Student: An aspartate sits in a loop between helices, the only acidic residue in an otherwise largely uncharged site. It belongs to a helix-turn-helix domain protein from Eubacteriales, and the binder is a nanobody, numbered sequentially.

Target: MKIKQDKRRFDFHDIGLAIKRAREASGMTQEQLAYIVDRAPRTIMYNENDGQHPSLNTFYQMVTMFDISVDQYFYPSKNKGTIP

Starting nanobody: QVQLVESGGGLVQAGDSLRLSCAASGRTSGITLAGWFRQALGKEREFVAVIMWRLGITYYTDSVKGRFTISRDNAKNTVYLQMNSLKPEDTAVYYCARSGYPGSYRGPGAEPISYWGQGTQVTVSS

In silico complex, binder last:
Amino acid sequence: MKIKQDKRRFDFHDIGLAIKRAREASGMTQEQLAYIVDRAPRTIMYNENDGQHPSLNTFYQMVTMFDISVDQYFYPSKNKGTIP
Amino acid sequence: QVQLVESGGGLVQAGDSLRLSCAASGRTSGITLAGWFRQALGKEREFVAVIMWRLGITYYTDSVKGRFTISRDNAKNTVYLQMNSLKPEDTAVYYCARSGYPGSYRGPGAEPISYWGQGTQVTVSS
């Protein structure tokens, strides 16, 4: 039996956009959010705009701060003909 | 359909304290991040403090850390900003804000919304 690598990569673009929209709704700038999570402002920009993955802790901080459900990004919904 | 009403601003001397209040009316279910922002004359609005409504976790801008305290009273649907050791640099219009998702859905395509108060003037003389 051969073991295959799992080559799946998580596409962060949708959560990154959700973070951006929630941050904008909250009235915070990227610089202010970066300060709160102890990161450079450029890092927040790449997470939000370019789908760059944050560290697990920064990801946790941002999704809990803005009340974003991660479950539906990891387990895609049944939209457009996907039925469980 | 949420209205935010700020109160507690005024004219004080350096070193004084003030407590700002922001009462929300209307349905705030799902609107779970609350905060204070300020805008000094001729400057952009800046973040002061936020509180995560459910968890009570707070964040502050550096210039107010240790002097200002954000808190909430869930029963009164009110967020507060206790401002101690006020400085002339704290002079601004202070705005209350609440943000979040109005429904229960938090996944892809969900649209967050925000509400802002009209502002209350805080003036600190030297």

Tutor: All structures and verdicts on binding here are computed, with no experiment behind them. Each mutant is compared with the reference, the best design so far.

Student: The first mutant swaps binder Tyr59 to Gln and Ile113 to Pro. Tyr59, in CDR2, rests on target Ile36 and Met65, while Ile113, in CDR3, grazes Ala25. This impairs recognition. True?

Tutor: True, predicted recognition is badly impaired, and no reliable pose emerges. Glutamine probably covers those greasy residues poorly, though proline could also distort CDR3.

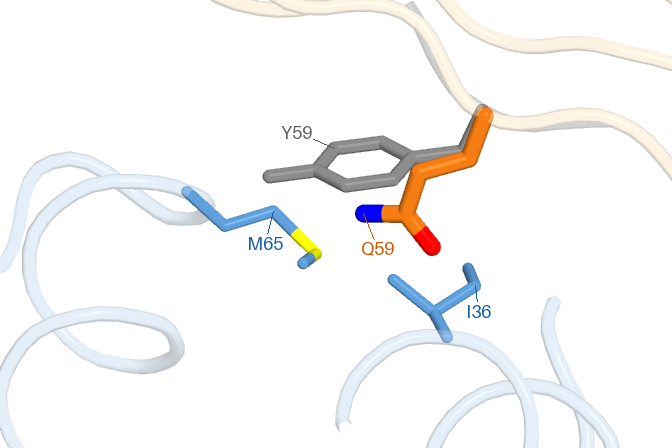
Tyr59 to Gln near target Ile36 and Met65, with the old side chain gray, the new one orange and target residues blue. The close-ups each come from a single predicted structure, whose polar contacts are dashed; the text counts only contacts that most of the models share.

Student: Take Ser99 to Pro and Arg106 to Pro, both in CDR3. Ser99 touches target Ala25 and Ser26. Arg106 lies along Asp67, Ile68 and Ser69, with a salt bridge to Asp67 and a backbone hydrogen bond to Ser69. What happens to binding?

Tutor: Predicted binding falls sharply, leaving the pose uncertain. Proline offers neither a positive charge nor a backbone NH, and either swap could bend the loop.

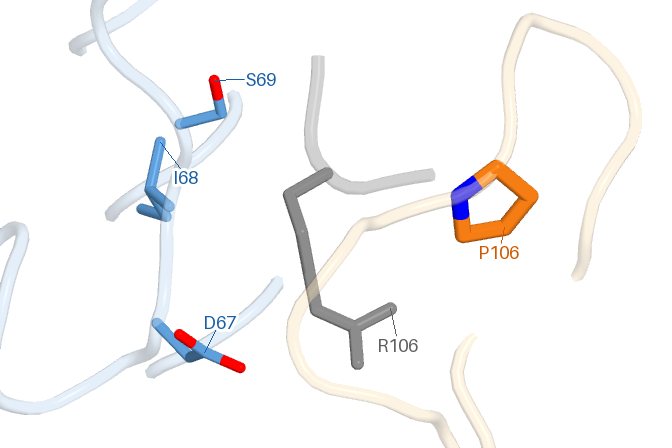
Arg106 to Pro near target Asp67, Ile68 and Ser69.

Student: At those same positions, is Ser99 to Phe with Arg106 to Tyr a gain-of-binding mutant?

Tutor: No, it is predicted to lose heavily, without a settled pose. Losing arginine beside target Asp67 is a shared suspect, but phenylalanine may also crowd the helix.

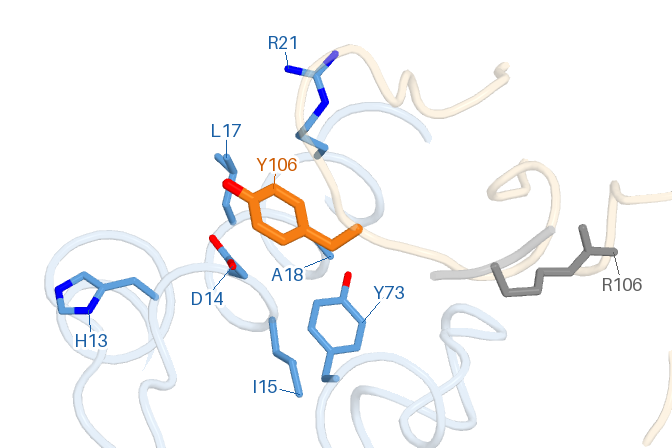
Arg106 to Tyr, with target residues including Ala18, Arg21 and Tyr73.

Student: Met52, in CDR2, leans on target Thr64 and Met65. Would Met52 to Asn, with Ile113 to Glu beside target Ala25, bind less well?

Tutor: No, it is predicted to bind better and becomes the reference. Asn52 hydrogen-bonds to the backbone of Thr64 and Met65, while Glu113 still only grazes Ala25. Binder Tyr101 gains contacts with Ala18 and Ala22, and Arg106 loses its packing against Ser69. An amide plausibly suits the exposed backbone at a helix end, though neither swap is tested alone.

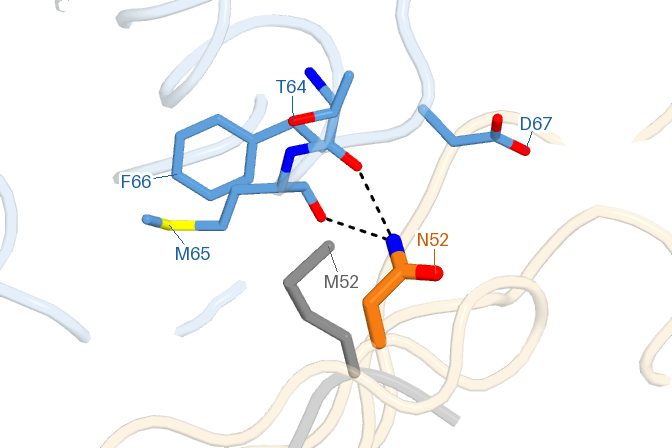
Met52 to Asn beside target Thr64, Met65, Phe66 and Asp67.

Student: In CDR2, Leu55 touches target Thr64, and Tyr59 covers Ile36 and Met65. Would Leu55 to Phe with Tyr59 to Glu help or hurt?

Tutor: Hurt, severely, in the prediction, and no dependable pose remains. A charge against that hydrophobic patch is probably costly, and the larger ring at 55 may contribute.

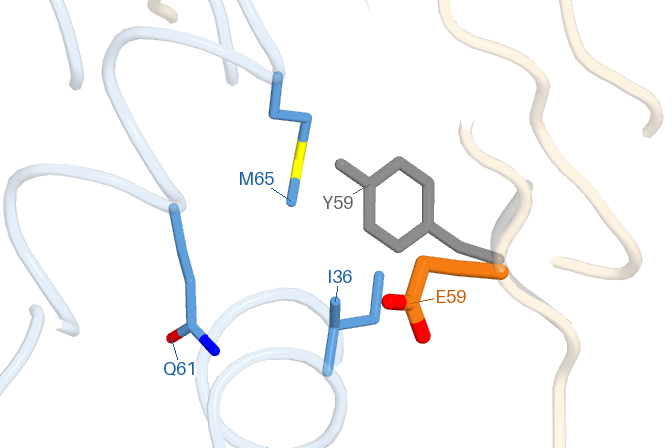
Tyr59 to Glu near target Ile36, Gln61 and Met65.

Student: In CDR3, the Gly107 backbone hydrogen-bonds to target Gln72 and Tyr73, and Pro112 sits on Arg21, Ala22 and Ala25. Does Gly107 to Ser with Pro112 to Val make a stronger partner?

Tutor: No, a much weaker one is predicted, with its placement unresolved. Glycine may allow a turn that serine resists, but this pair cannot separate the causes.

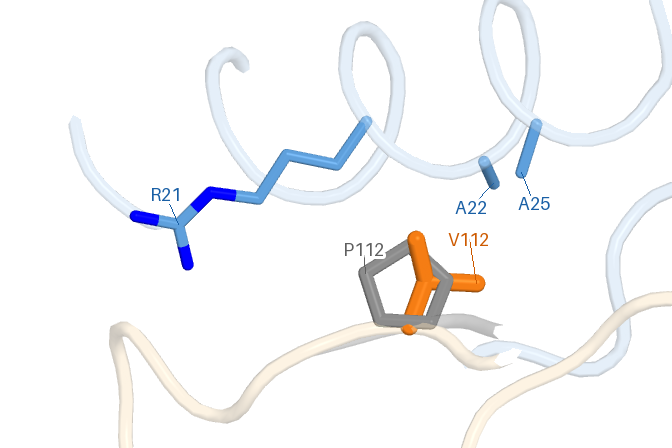
Pro112 to Val beside target Arg21, Ala22 and Ala25.

Student: Now pair Pro112 to Val with Gly109 to Arg, where the glycine brushes target Arg21. Recognition suffers. True?

Tutor: True, it is predicted to suffer greatly. Val112 keeps proline's contacts, while Arg109 only skims Ile83. Binder Lys65 loses its hydrogen bond to Tyr35, and Tyr101 leaves Ala18 and Ala22. Placing a positive charge near target Arg21 may unsettle the loop.

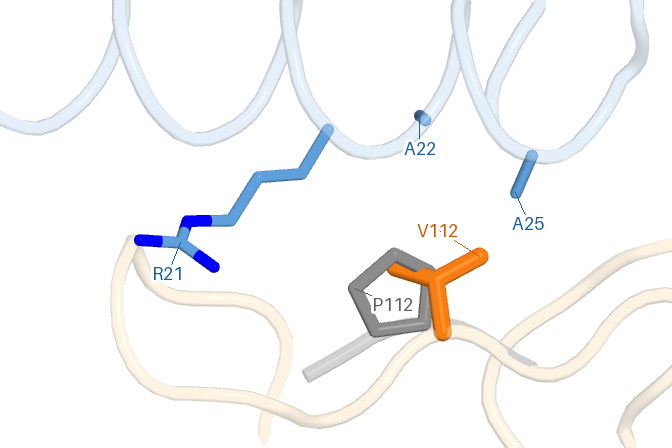
Pro112 to Val with target Arg21, Ala22 and Ala25.

Student: Suppose Leu55 to Phe comes with Pro108 to Ile. The leucine meets target Thr64, and the CDR3 proline meets Tyr73. Where does binding go?

Tutor: Far down, by prediction, with no credible pose. Proline may both shape the turn and fit the aromatic ring, although Phe55 is again a suspect.

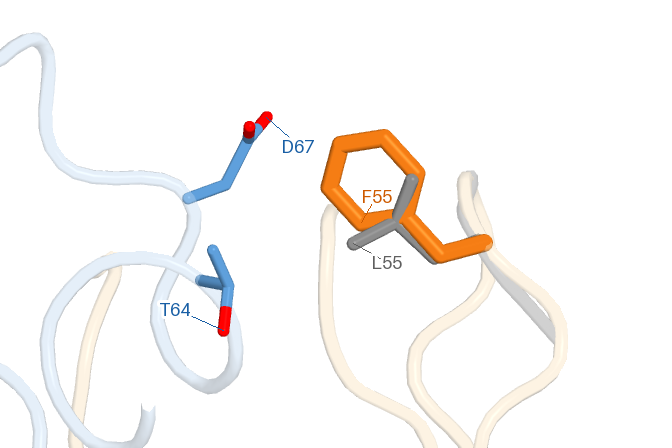
Leu55 to Phe near target Thr64 and Asp67.

Student: Thr32, in CDR1, touches target Asp67. Does Thr32 to Ser gain binding alongside Tyr59 to Arg, over Ile36 and Met65?

Tutor: No, the predicted loss is large and the pose unclear. Like glutamine and glutamate, arginine probably substitutes poorly for a flat ring on that patch.

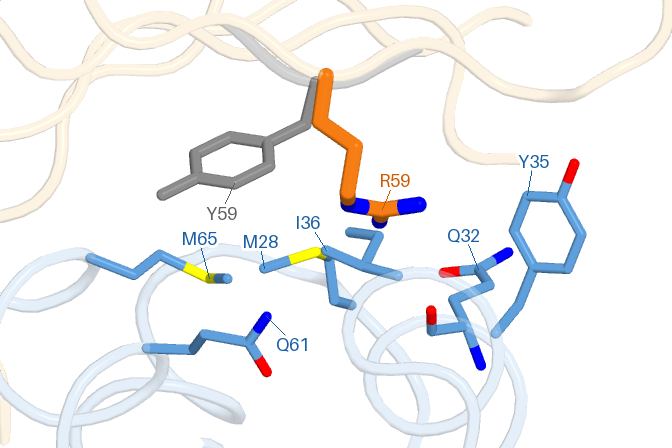
Tyr59 to Arg with target residues including Tyr35, Ile36 and Met65.

Student: Leu33, in CDR1, contacts target Phe66, and Pro112 lies against Arg21, Ala22 and Ala25. Would Leu33 to Glu with Pro112 to Leu bind less well?

Tutor: Yes, far less well in the model, which finds no convincing pose. Burying a carboxylate against phenylalanine is likely unfavorable, and leucine may be too long at 112.

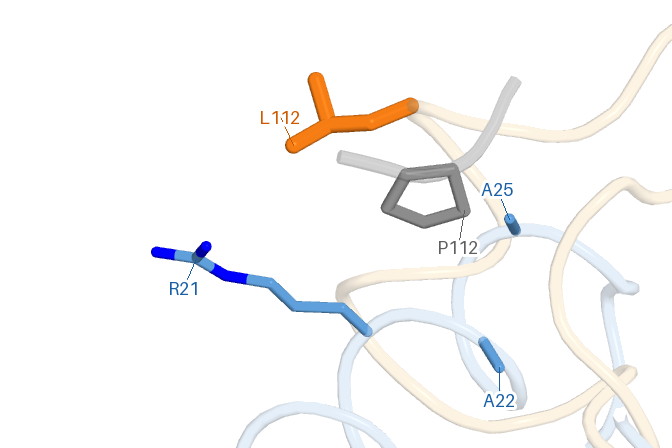
Pro112 to Leu near target Arg21, Ala22 and Ala25.

Student: Ser29, in CDR1, has no lasting target contact. Does Ser29 to Phe help or hurt when combined with Pro112 to Val on that same helix?

Tutor: It is predicted to help, and both swaps enter the reference. Phe29 makes no stable contact, and Val112 touches Ala22 and Ala25. Binder Thr32 gains Phe66, Leu33 gains Met65, and Tyr101 trades Ala18 and Ala22 for a hydrogen bond to the Phe66 backbone. Binder Phe37 loses Met28. The loops may be reseating, for reasons the contacts leave open. Valine is evidently tolerated, shifting earlier suspicion toward Ser107 and Arg109.

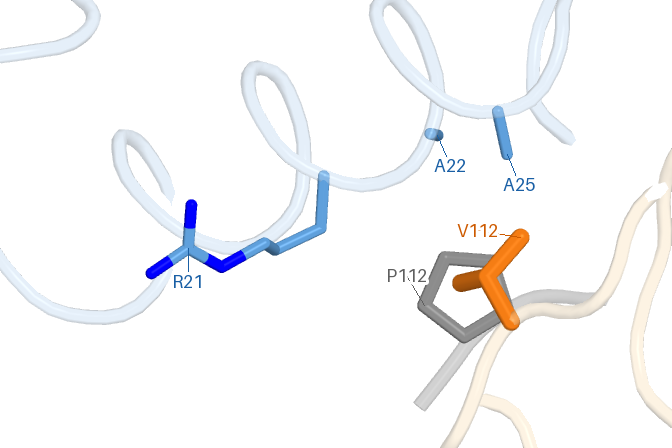
Pro112 to Val next to target Arg21, Ala22 and Ala25.

Student: Ser99 now touches target Ala25, while Arg106 rests on Asp67 and hydrogen-bonds to the Asp67 and Ser69 backbones. Is Ser99 to Thr with Arg106 to Ile a stronger partner?

Tutor: No, it is computed to be much weaker. Thr99 reaches Ala25 and Ser26, and binder Ser114 gains a hydrogen bond to the Ala25 backbone. But Ile106 merely touches Ser69, so losing arginine's polar grip is the likelier cause.

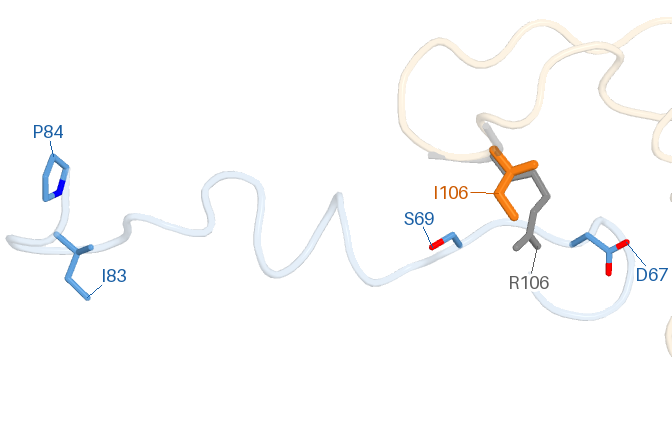
Arg106 to Ile with target Asp67, Ser69, Ile83 and Pro84.

Student: Ile31, in CDR1, skims target Asp67, and Gly107 skims Ser69 and Tyr73. Ile31 to Phe with Gly107 to Pro impairs recognition. True?

Tutor: True, severely so in the prediction, with no trustworthy pose. Those light contacts explain little, but proline may forbid a backbone shape that glycine permits.

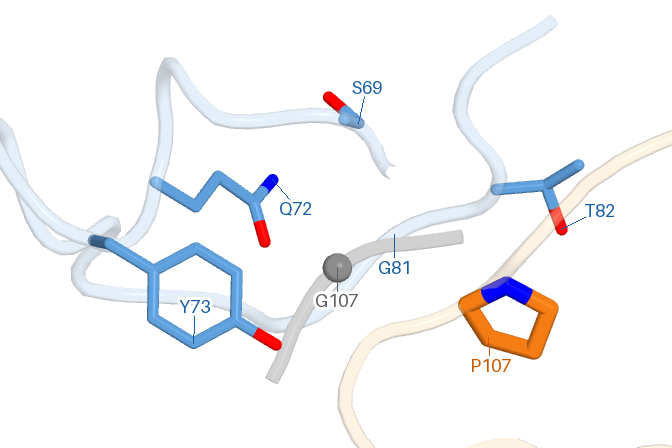
Gly107 to Pro near target Ser69, Gln72 and Tyr73.

Student: What happens with Ser99 to Gln, beside target Ala25, and Gly107 to Gln, beside Ser69 and Tyr73?

Tutor: Predicted binding decreases, though less drastically. Gln99 touches Ala25 and Ser26 and hydrogen-bonds to the Ser26 backbone, while Gln107 loses steady contact. Despite some gains elsewhere, binder Thr32 leaves Phe66, Leu33 leaves Met65, and Asn52 loses a hydrogen bond to Asp67. The added bulk may shift the binder.

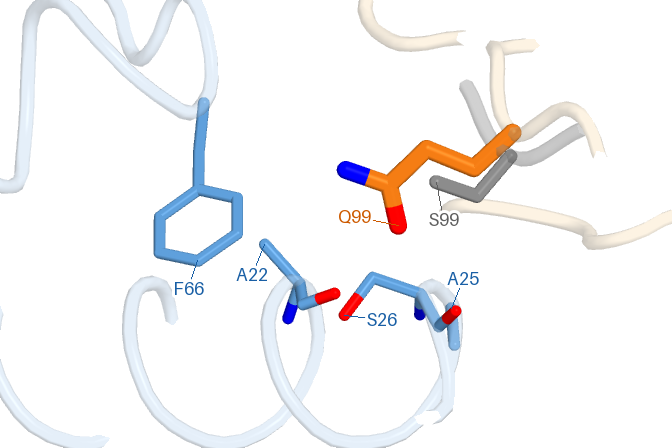
Ser99 to Gln with target Ala22, Ala25, Ser26 and Phe66.

Student: Tyr59 covers target Ile36 and Met65, and Tyr105, in CDR3, hydrogen-bonds to Gln72. Does Tyr59 to Met with Tyr105 to Lys gain binding?

Tutor: No, it is expected to lose a great deal, and its pose is doubtful. Greasiness alone may not replace the ring at 59, though losing Tyr105 could also be responsible.

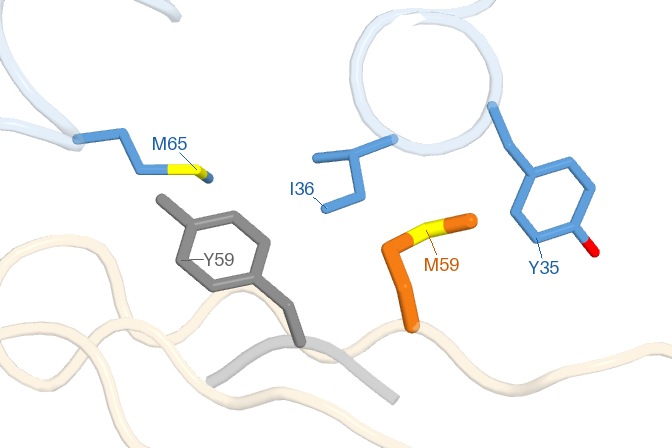
Tyr59 to Met near target Tyr35, Ile36 and Met65.

Student: Would Tyr105 to Ser with Arg106 to Tyr, at the contacts with target Gln72, Asp67 and Ser69, bind less well?

Tutor: Yes, far less well, as modelled. Neither new residue holds on to the target. Serine is probably too short to reach Gln72, and tyrosine lacks arginine's attraction to Asp67.

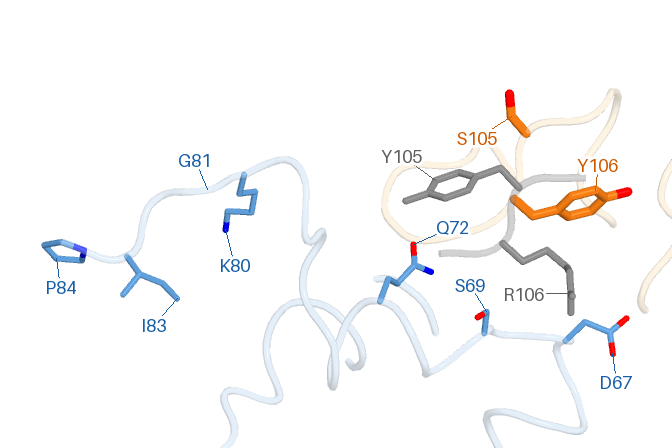
Tyr105 to Ser and Arg106 to Tyr, with target residues including Asp67, Ser69 and Gln72.

Student: Thr32 touches target Phe66 and Asp67, hydrogen-bonding to the latter, while Ser104, in CDR3, has no stable contact. Would Thr32 to Ser with Ser104 to His help or hurt?

Tutor: Hurt, according to the prediction. Ser32 keeps the hydrogen bond but loses the packing, and His104 finds no partner. CDR3 gains contacts with Ile68 and Gln72, but Leu33 loses Met65 and Tyr101 loses its bond to Phe66. Threonine's methyl group may help seat this region.

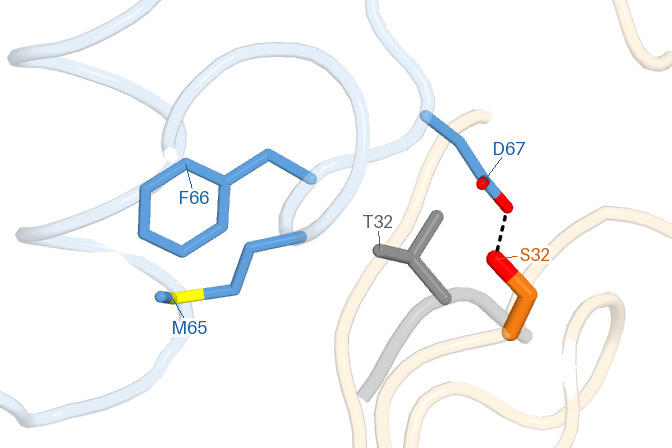
Thr32 to Ser beside target Met65, Phe66 and Asp67.

Student: Leu55 touches target Thr64, and Pro102, in CDR3, has no regular contact. Does Leu55 to Thr with Pro102 to Ser give a stronger partner?

Tutor: Yes, a stronger one is predicted, and it becomes the reference. Neither new residue steadily touches the target. Binder Phe37 regains Met28, Ser99 reaches Ser26 and Arg106 reaches Ile68, while Val112 loses Ala22. The benefit seems indirect, perhaps from loops settling differently, and cannot be assigned to either swap.

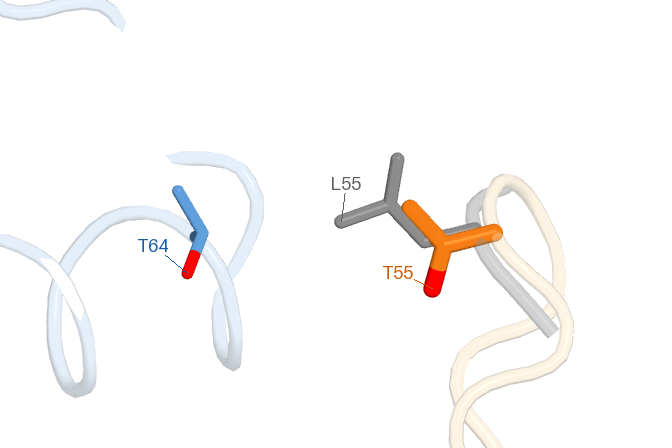
Leu55 to Thr near target Thr64.

Student: Which design is best overall?

Tutor: That one, with a confidently modelled interface and far better predicted binding than the start. It carries Ser29 to Phe, Met52 to Asn, Leu55 to Thr, Pro102 to Ser, Pro112 to Val and Ile113 to Glu.

Final nanobody: QVQLVESGGGLVQAGDSLRLSCAASGRTFGITLAGWFRQALGKEREFVAVINWRTGITYYTDSVKGRFTISRDNAKNTVYLQMNSLKPEDTAVYYCARSGYSGSYRGPGAEVESYWGQGTQVTVSS

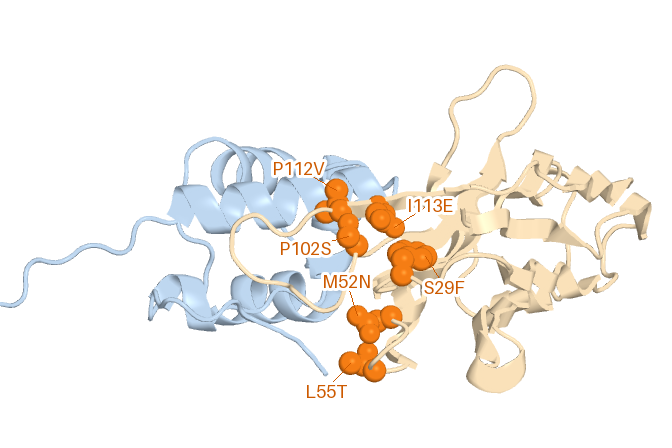
The final complex, with the target pale blue, the binder pale orange and side chains that differ from the start as orange spheres.

Student: So what does this target want?

Tutor: The predictions favor polar partners around target Asp67: binder Thr32 and Asn52 hydrogen-bond to it, Arg54 forms a salt bridge, and Arg106 lies alongside, pairing backbones with Ser69. Asn52 also satisfies the backbone of Thr64 and Met65.

They favor aromatic or aliphatic cover nearby, with binder Tyr59 on Ile36 and Met65, Leu33 on Met65 and Phe66, and framework Phe37 and Phe47 around Met28. In CDR3, they favor Tyr105 and Pro108 at target Gln72 and Tyr73, glycine at 107 and 109, and compact residues at 99 and 112 against Ala25.

Since the swaps come in pairs, individual blame is tentative, but the predictions argue against charges on the hydrophobic patches, replacing Tyr59 or Arg106, and adding bulk or rigidity at Gly107.